A minibinder for an XRE family transcriptional regulator

The binder covers a largely helical surface of an XRE family transcriptional regulator from Adlercreutzia, where small and hydrophobic side chains lie among charged ones. All structures and binding effects here are computed, so however plausible, they remain unmeasured predictions.

Target: MPRIGETGEFYRPVIDDAVLAYTAVHRINMDDFARDVMGMAPGTFSAKRRGLREFSLGETAKLARITGFSLDEAVCLGDGGAA

Starting binder, 79 residues: SEEAFRERVRRRFEEAGNLASARVLGRDITLEGLRRLRRLLEDDLEEARRDGSIPPDEVAQKRRGLRAAREVIREAEAA

In silico complex, binder last:
Amino acid sequence: MPRIGETGEFYRPVIDDAVLAYTAVHRINMDDFARDVMGMAPGTFSAKRRGLREFSLGETAKLARITGFSLDEAVCLGDGGAA
Amino acid sequence: SEEAFRERVRRRFEEAGNLASARVLGRDITLEGLRRLRRLLEDDLEEARRDGSIPPDEVAQKRRGLRAAREVIREAEAA
Repeated sequence: MPRIGETGEFYRPVIDDAVLAYTAVHRINMDDFARDVMGMAPGTFSAKRRGLREFSLGETAKLARITGFSLDEAVCLGDGGAA
Repeated sequence: SEEAFRERVRRRFEEAGNLASARVLGRDITLEGLRRLRRLLEDDLEEARRDGSIPPDEVAQKRRGLRAAREVIREAEAA
């Protein structure tokens, strides 16, 4: 089905999962997360969460740092290098 | 106990394969926070069913998280 992202696609669900959990823990809504945590317009963040636009590598790294998820574990070190 | 609750949440999300959630939730989640997560997941899944904009494997991950959240909430409310 329609896929916009190429480099972030395989771990976008991991990102979204971590962001939802983060907002629940900190009792903030997604717009507050976009503005205050990511420094990003809420509409832009929403488009990226939905897969209409890609998170950059830097944005992905920031999300991983903030939420504590591990990109290495998500990629299954050594096996995920093809992407 | 709050520690037992967090550990139960962490384990359920790990068992579901939602490792990023498990780490985030296991640190500081409260029952109220988990109820919020349940609602957010329900809303996301309903939207995904209607327009199909979310890939199937992402939908499956959200369903696993929702089931995990529901189970832990049910257990906590029964205790």

Replacements are always in the binder. Each variant is made from, and compared with, the best design so far, called the incumbent.

1. Is L25R/E58Y, in helices 2 and 4, favourable or unfavourable for predicted binding? Strongly unfavourable. In the incumbent, binder L25 rests against target A21, while binder E58 forms a salt bridge with target R12 and touches P13. The variant has no reliable placement on the target. Putting a charge beside alanine and removing the arginine's partner could each be costly, but their effects cannot be separated.

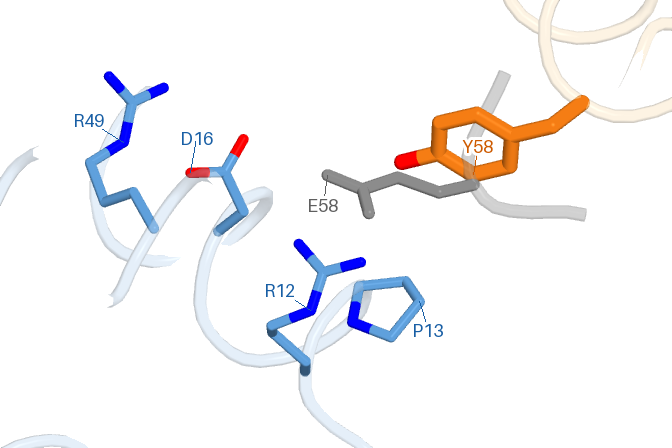
E58Y near target R12, P13, D16 and R49, with the variant overlaid on the earlier pose, the old side chain gray, the new one orange and target residues blue. These views use one predicted model apiece and draw its polar contacts as dashes; the text follows the consensus of the predictions, so the two can differ.

2. Does V24N/R36Q, in helices 2 and 3, retain, exceed or fall short of the incumbent's modelled binding? It falls short. Binder V24 lies against target A21, and binder R36 leans on target R27 while hydrogen bonding to the I28 backbone. The variant's position is uncertain. Asparagine may be too polar for the alanine contact, or glutamine too short for that backbone bond.

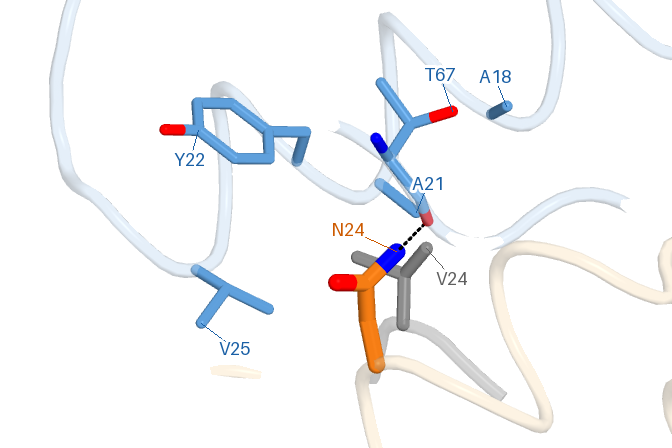
V24N with target A18, A21, Y22, V25 and T67.

3. Is L19P, in helix 2, positive, negative or null for predicted affinity? Positive, most likely. Binder L19 has no consistent contact, whereas the proline meets target L77. Binder A20 now reaches target V14, and binder R23 touches target F69 and hydrogen bonds to the G68 backbone, although binder R27 loses its bond to the target T67 backbone. Proline often suits the start of a helix and may settle this one against the target. This variant becomes the incumbent.

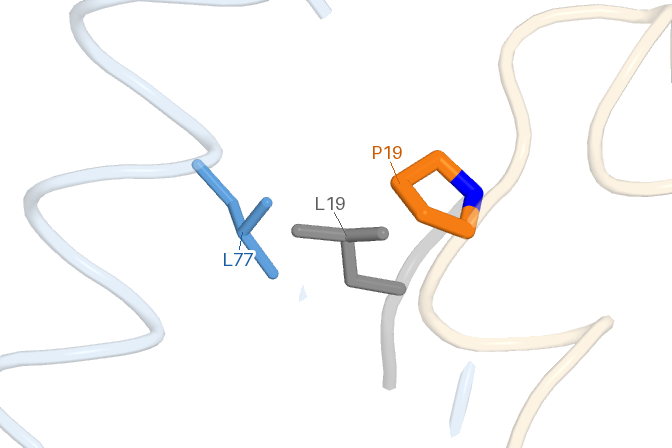
L19P with target L77.

4. Could S21L, in helix 2, weaken the modelled interaction? Yes, it likely weakens it greatly. Binder S21 hydrogen bonds to the side chain and backbone of target D17, and leucine has no hydroxyl to offer. That loss may contribute, but with no dependable model of the variant's interface, the cause stays open.

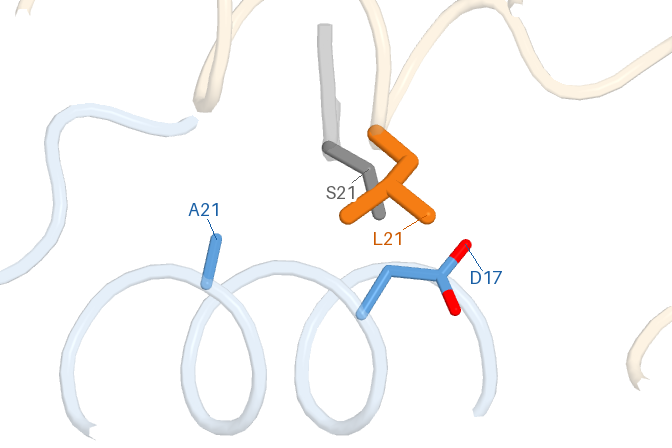
S21L with target D17 and A21.

5. Is L25N/R36D favourable or unfavourable for computed binding? Unfavourable. Binder N25 only grazes target A21 and V25, where leucine sat against A21. Binder D36 gains a salt bridge with target R27 but lacks the arginine's bond to the I28 backbone. Elsewhere, binder L40 and S53 gain contacts, while binder A20 leaves target V14 and binder V24 leaves target A18 and Y22. Looser packing along helix 2 may outweigh the new charge pair.

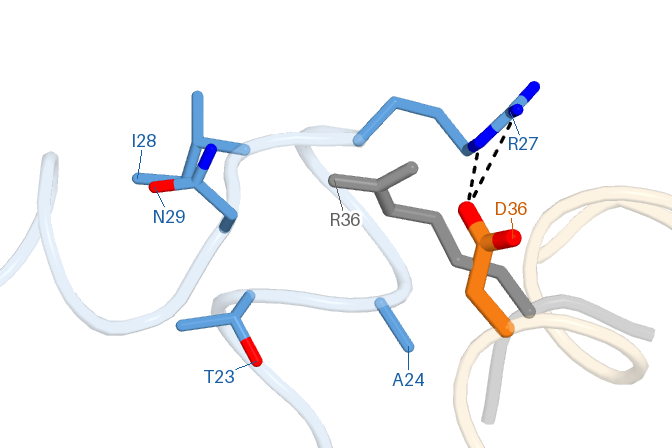
R36D with target T23, A24, R27, I28 and N29.

6. Does L25H/D28Q, both in helix 2, retain, exceed or fall short of the incumbent's predicted binding? It falls far short. Binder L25 covers target A21 and binder D28 merely brushes target V25, but the variant cannot be placed with confidence. Since leucine makes the firmer contact, the polar histidine ring is the likelier culprit, though neither replacement is tested alone.

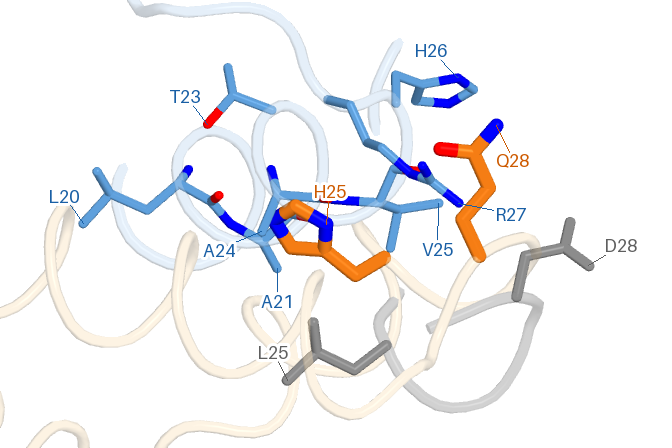
L25H/D28Q overlaid on the earlier pose, with target L20, A21, T23, A24, V25, H26 and R27.

7. Is L41M/Q61Y, in helices 3 and 4, positive, negative or null for expected affinity? Negative, most likely. Binder M41, like the leucine, only skims the target. Binder Y61 keeps glutamine's contacts with target P13 and D17 and adds V14, but gives up a hydrogen bond to the P13 backbone. Binder L40 and D44 gain packing, while binder R23 leaves target F69 and binder V24 leaves target A18 and Y22. The added contacts apparently do not repay these losses.

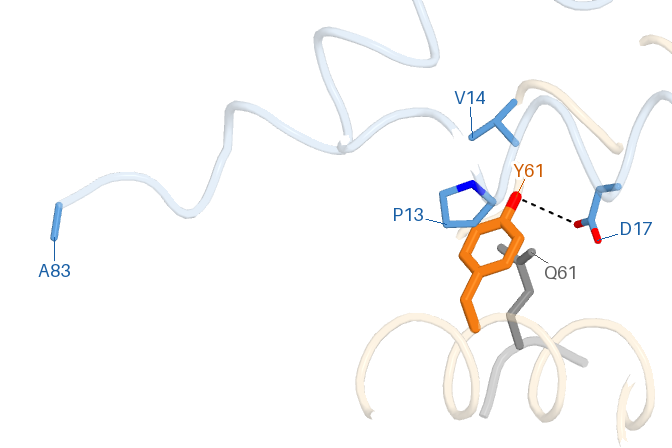
Q61Y with target P13, V14, D17 and A83.

8. Could N18L/S21L, in helix 2 and the loop before it, weaken the modelled interaction? Unlikely; it should strengthen it. Binder L21 trades serine's hydrogen bonds for packing against target D17 and A21. Binder L40 gains target L20, while binder L37 loses target A24 and binder Q61 stops packing against D17. S21L alone fared badly on this same incumbent, so N18L makes the difference in this pairing. The contacts do not show why, since binder residue 18 hardly reaches target D17 either way. Both replacements are carried forward.

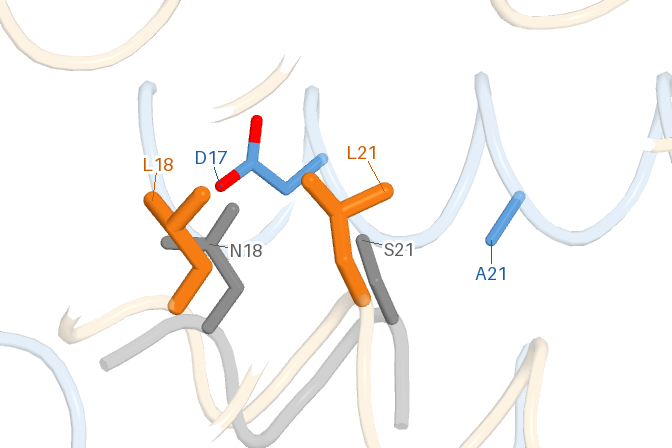
N18L/S21L with target D17 and A21.

9. Is E47N/Q61L, in helices 3 and 4, favourable or unfavourable for predicted binding? Strongly unfavourable. Binder E47 forms a salt bridge with target R50, and binder Q61 now hydrogen bonds to target D17. Asparagine lacks the charge and leucine the polar group, so either loss could explain why the variant finds no convincing position.

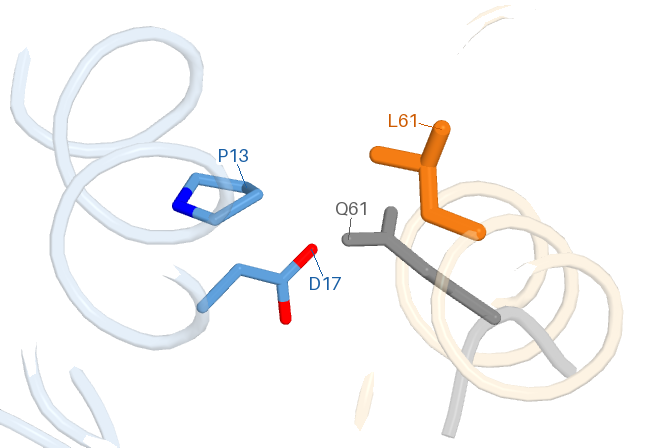
Q61L with target P13 and D17.

10. Does L21V, in helix 2, retain, exceed or fall short of the incumbent's computed binding? It falls far short. Binder L21 spans target D17 and A21, but valine reaches only D17. Binder V24 loses target A18, binder R23 loses target F69 and binder E47 stops packing against target R50. New contacts, including a salt bridge from binder K62 to target D17, seem not to compensate. Leucine's length appears to matter here, beyond its hydrophobicity.

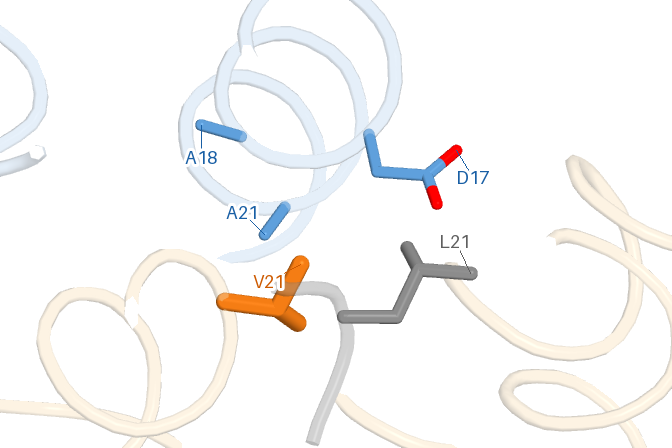
L21V with target D17, A18 and A21.

11. Is V24N/D44Q, in helices 2 and 3, positive, negative or null for predicted affinity? Strongly negative, most likely. Binder V24 nestles among target A18, A21 and Y22. Binder D44 pairs with target R49, despite the like charge of target D16 nearby. The variant has no trustworthy placement. Any relief from repulsion is presumably outweighed by losing the salt bridge, making a hydrophobic contact polar, or both.

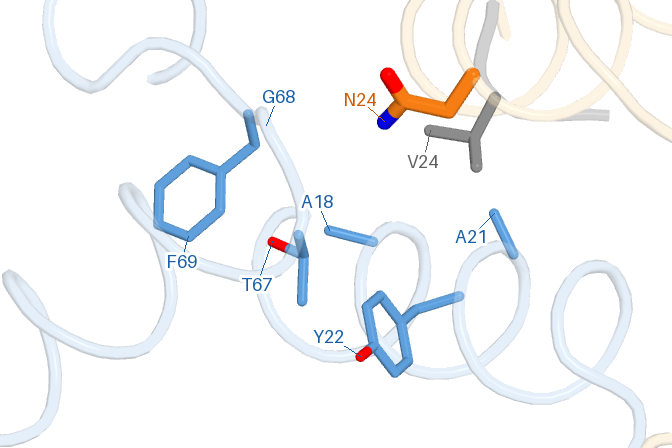
V24N with target A18, A21, Y22, T67, G68 and F69.

12. Could D51E/E58Q, in helices 3 and 4, weaken the modelled interaction? Yes, it likely weakens it greatly. Binder D51 and E58 form salt bridges with target R50 and R12, respectively, and the variant's docking is unresolved. D51E keeps the charge but lengthens the side chain, while E58Q keeps the shape but removes the charge. Losing the R12 salt bridge is a reasonable suspect, as in variant 1, but is never isolated.

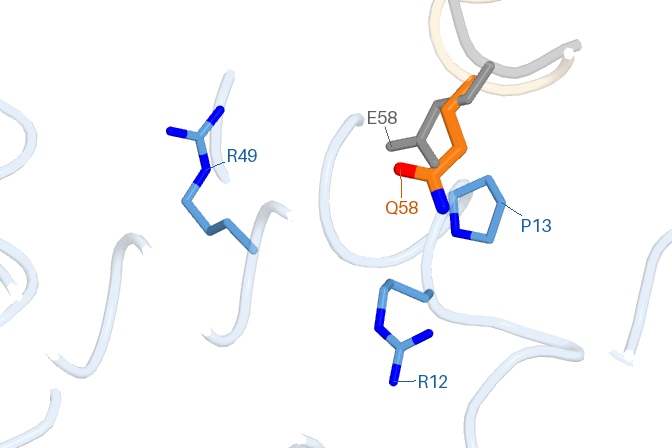
E58Q with target R12, P13 and R49.

13. Is L37F/E47M, both in helix 3, favourable or unfavourable for expected binding? Strongly unfavourable. Binder F37 keeps leucine's contact with target L20 and adds A21, but binder M47 loses glutamate's hold on target R50. The binder shifts and, despite some new contacts, its P19 leaves target L77, its L21 leaves target A21 and its R23 loses a salt bridge to target E73. The bulky ring may crowd the interface, or the missing charge may let it slip.

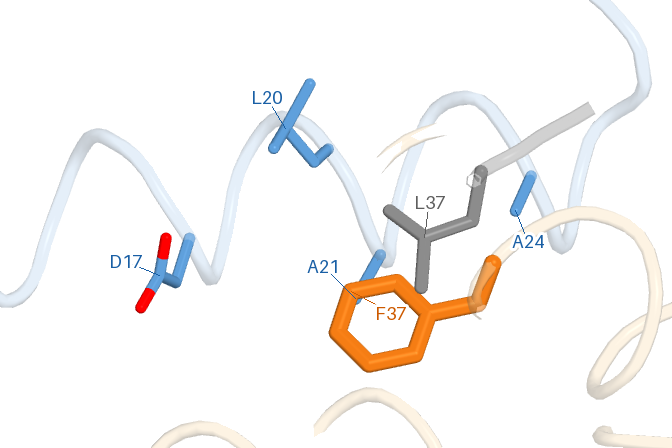
L37F with target D17, L20, A21 and A24.

14. Does L25V, in helix 2, retain, exceed or fall short of the incumbent's predicted binding? It roughly retains it. Valine sits against target A21 just as leucine does, and binder Q61 gains a hydrogen bond to the target P13 backbone. A smaller aliphatic side chain seems sufficient here, unlike at binder position 21. With no clear gain, the incumbent keeps L25.

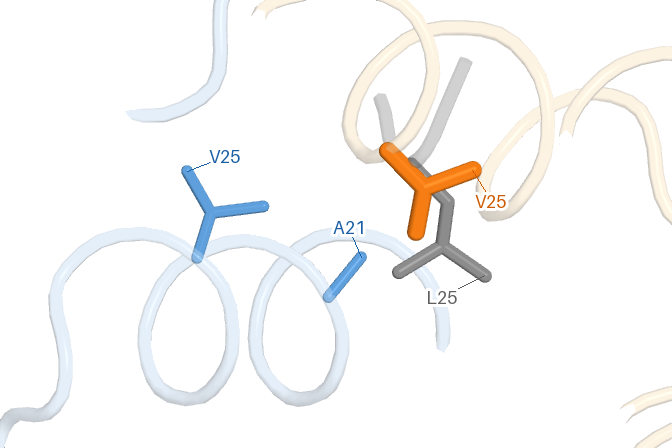
L25V with target A21 and V25.

15. Is L25F/S53E, in helix 2 and the loop after helix 3, positive, negative or null for computed affinity? Strongly negative, most likely. Binder L25 contacts target A21 and binder S53 contacts target L52, whereas the variant yields no credible arrangement. Phenylalanine may be too bulky where leucine and valine fit, or glutamate may be unwelcome beside the target's leucine.

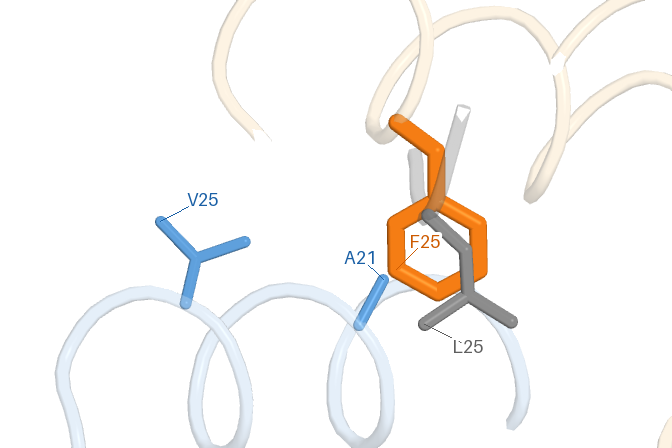
L25F with target A21 and V25.

16. Could A16S/L40Q, in helices 1 and 3, weaken the modelled interaction? Unlikely; it should strengthen it. Binder residue 16 makes no lasting contact before or after. Binder Q40 keeps leucine's contact with target L20 and extends to M30. Binder D28 and S53 settle against target V25 and R50, respectively, while binder P19, A20 and R23 lose contacts with target L77, F69 and G68. Glutamine's reach may help, but serine could act indirectly, so the credit stays with the pair. Both enter the incumbent.

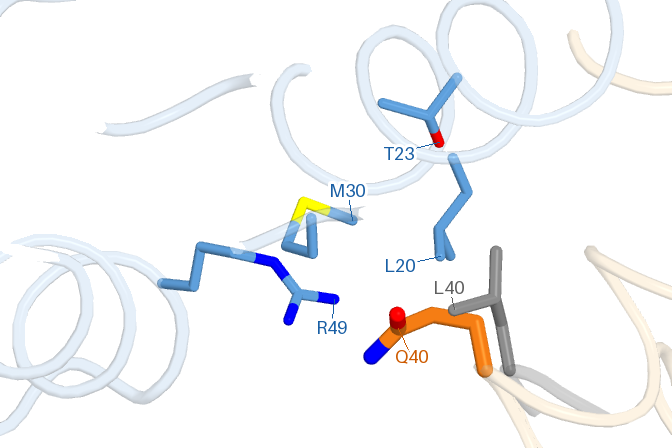
L40Q with target L20, T23, M30 and R49.

17. Is G33D, in helix 3, favourable or unfavourable for predicted binding? Strongly unfavourable. Binder G33 scarcely meets target A24 and R27. Aspartate presses against A24 and forms a salt bridge with R27, but binder I29 loses its own contact with target A24. Glycine probably allows a close approach that a larger, charged residue obstructs, even with a partner for its charge.

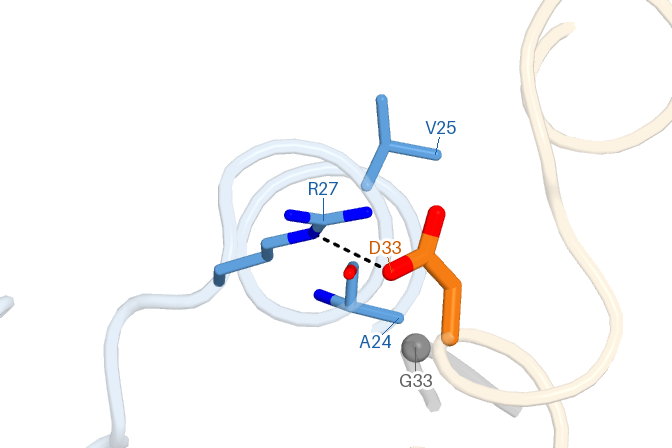
G33D with target A24, V25 and R27.

18. Does D28T/D51S, in helices 2 and 3, retain, exceed or fall short of the incumbent's modelled binding? It falls short. Binder T28 only brushes target V25, which aspartate contacted firmly. Binder S51 cannot keep the salt bridge to target R50, and binder S53 also loses that arginine. Loosening at either site could account for the decline.

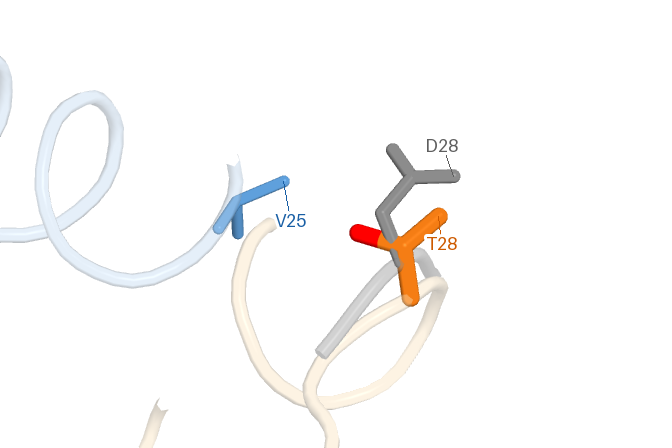
D28T with target V25.

The best design overall is variant 16, which carries A16S/N18L/L19P/S21L/L40Q. It is predicted to bind far better than the start, with a confidently modelled interface.

Final binder: SEEAFRERVRRRFEESGLPALARVLGRDITLEGLRRLRRQLEDDLEEARRDGSIPPDEVAQKRRGLRAAREVIREAEAA

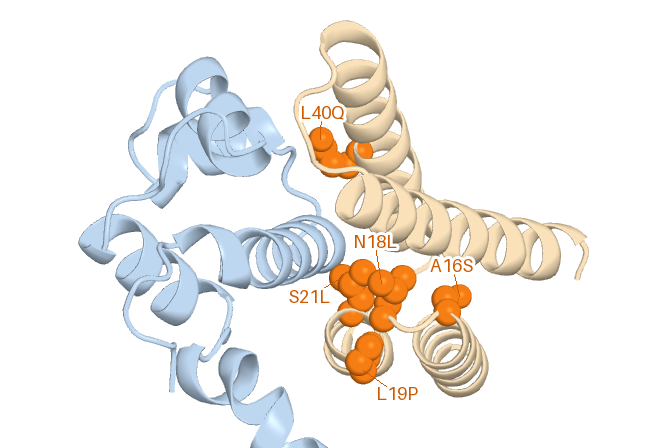
The final complex, with the target pale blue, the binder pale orange and side chains that differ from the start shown as orange spheres.

The predictions favour a close, mostly aliphatic fit over target L20, A21, A24 and V25. Binder L21, V24 and L25 gather around target A21, binder I29 covers target A24 and V25, and binder L37 and Q40 meet target L20. Position 21 prefers leucine to valine, but leucine helps only together with L18. Position 25 accepts either, and position 33 does better as glycine than aspartate. Proline at 19 helps when introduced, though its contact does not last, and Q40 is supported only alongside S16.

Around this patch, the predictions favour keeping the charged and polar partners: binder E58 for target R12, D44 for R49, E47 and D51 for R50, K62 for D16, and Q61 for D17. Binder R36 rests against target R27. K62 is never varied and the others change only in pairs, so their individual worth is inferred.

The predictions discourage polar residues at binder positions 24 and 25, aromatic rings at 25, 37 and 61, and removal of the acids facing the target's arginines, although all that evidence comes from paired replacements. They also warn against gaining a salt bridge to target R27 at the expense of nearby hydrophobic packing.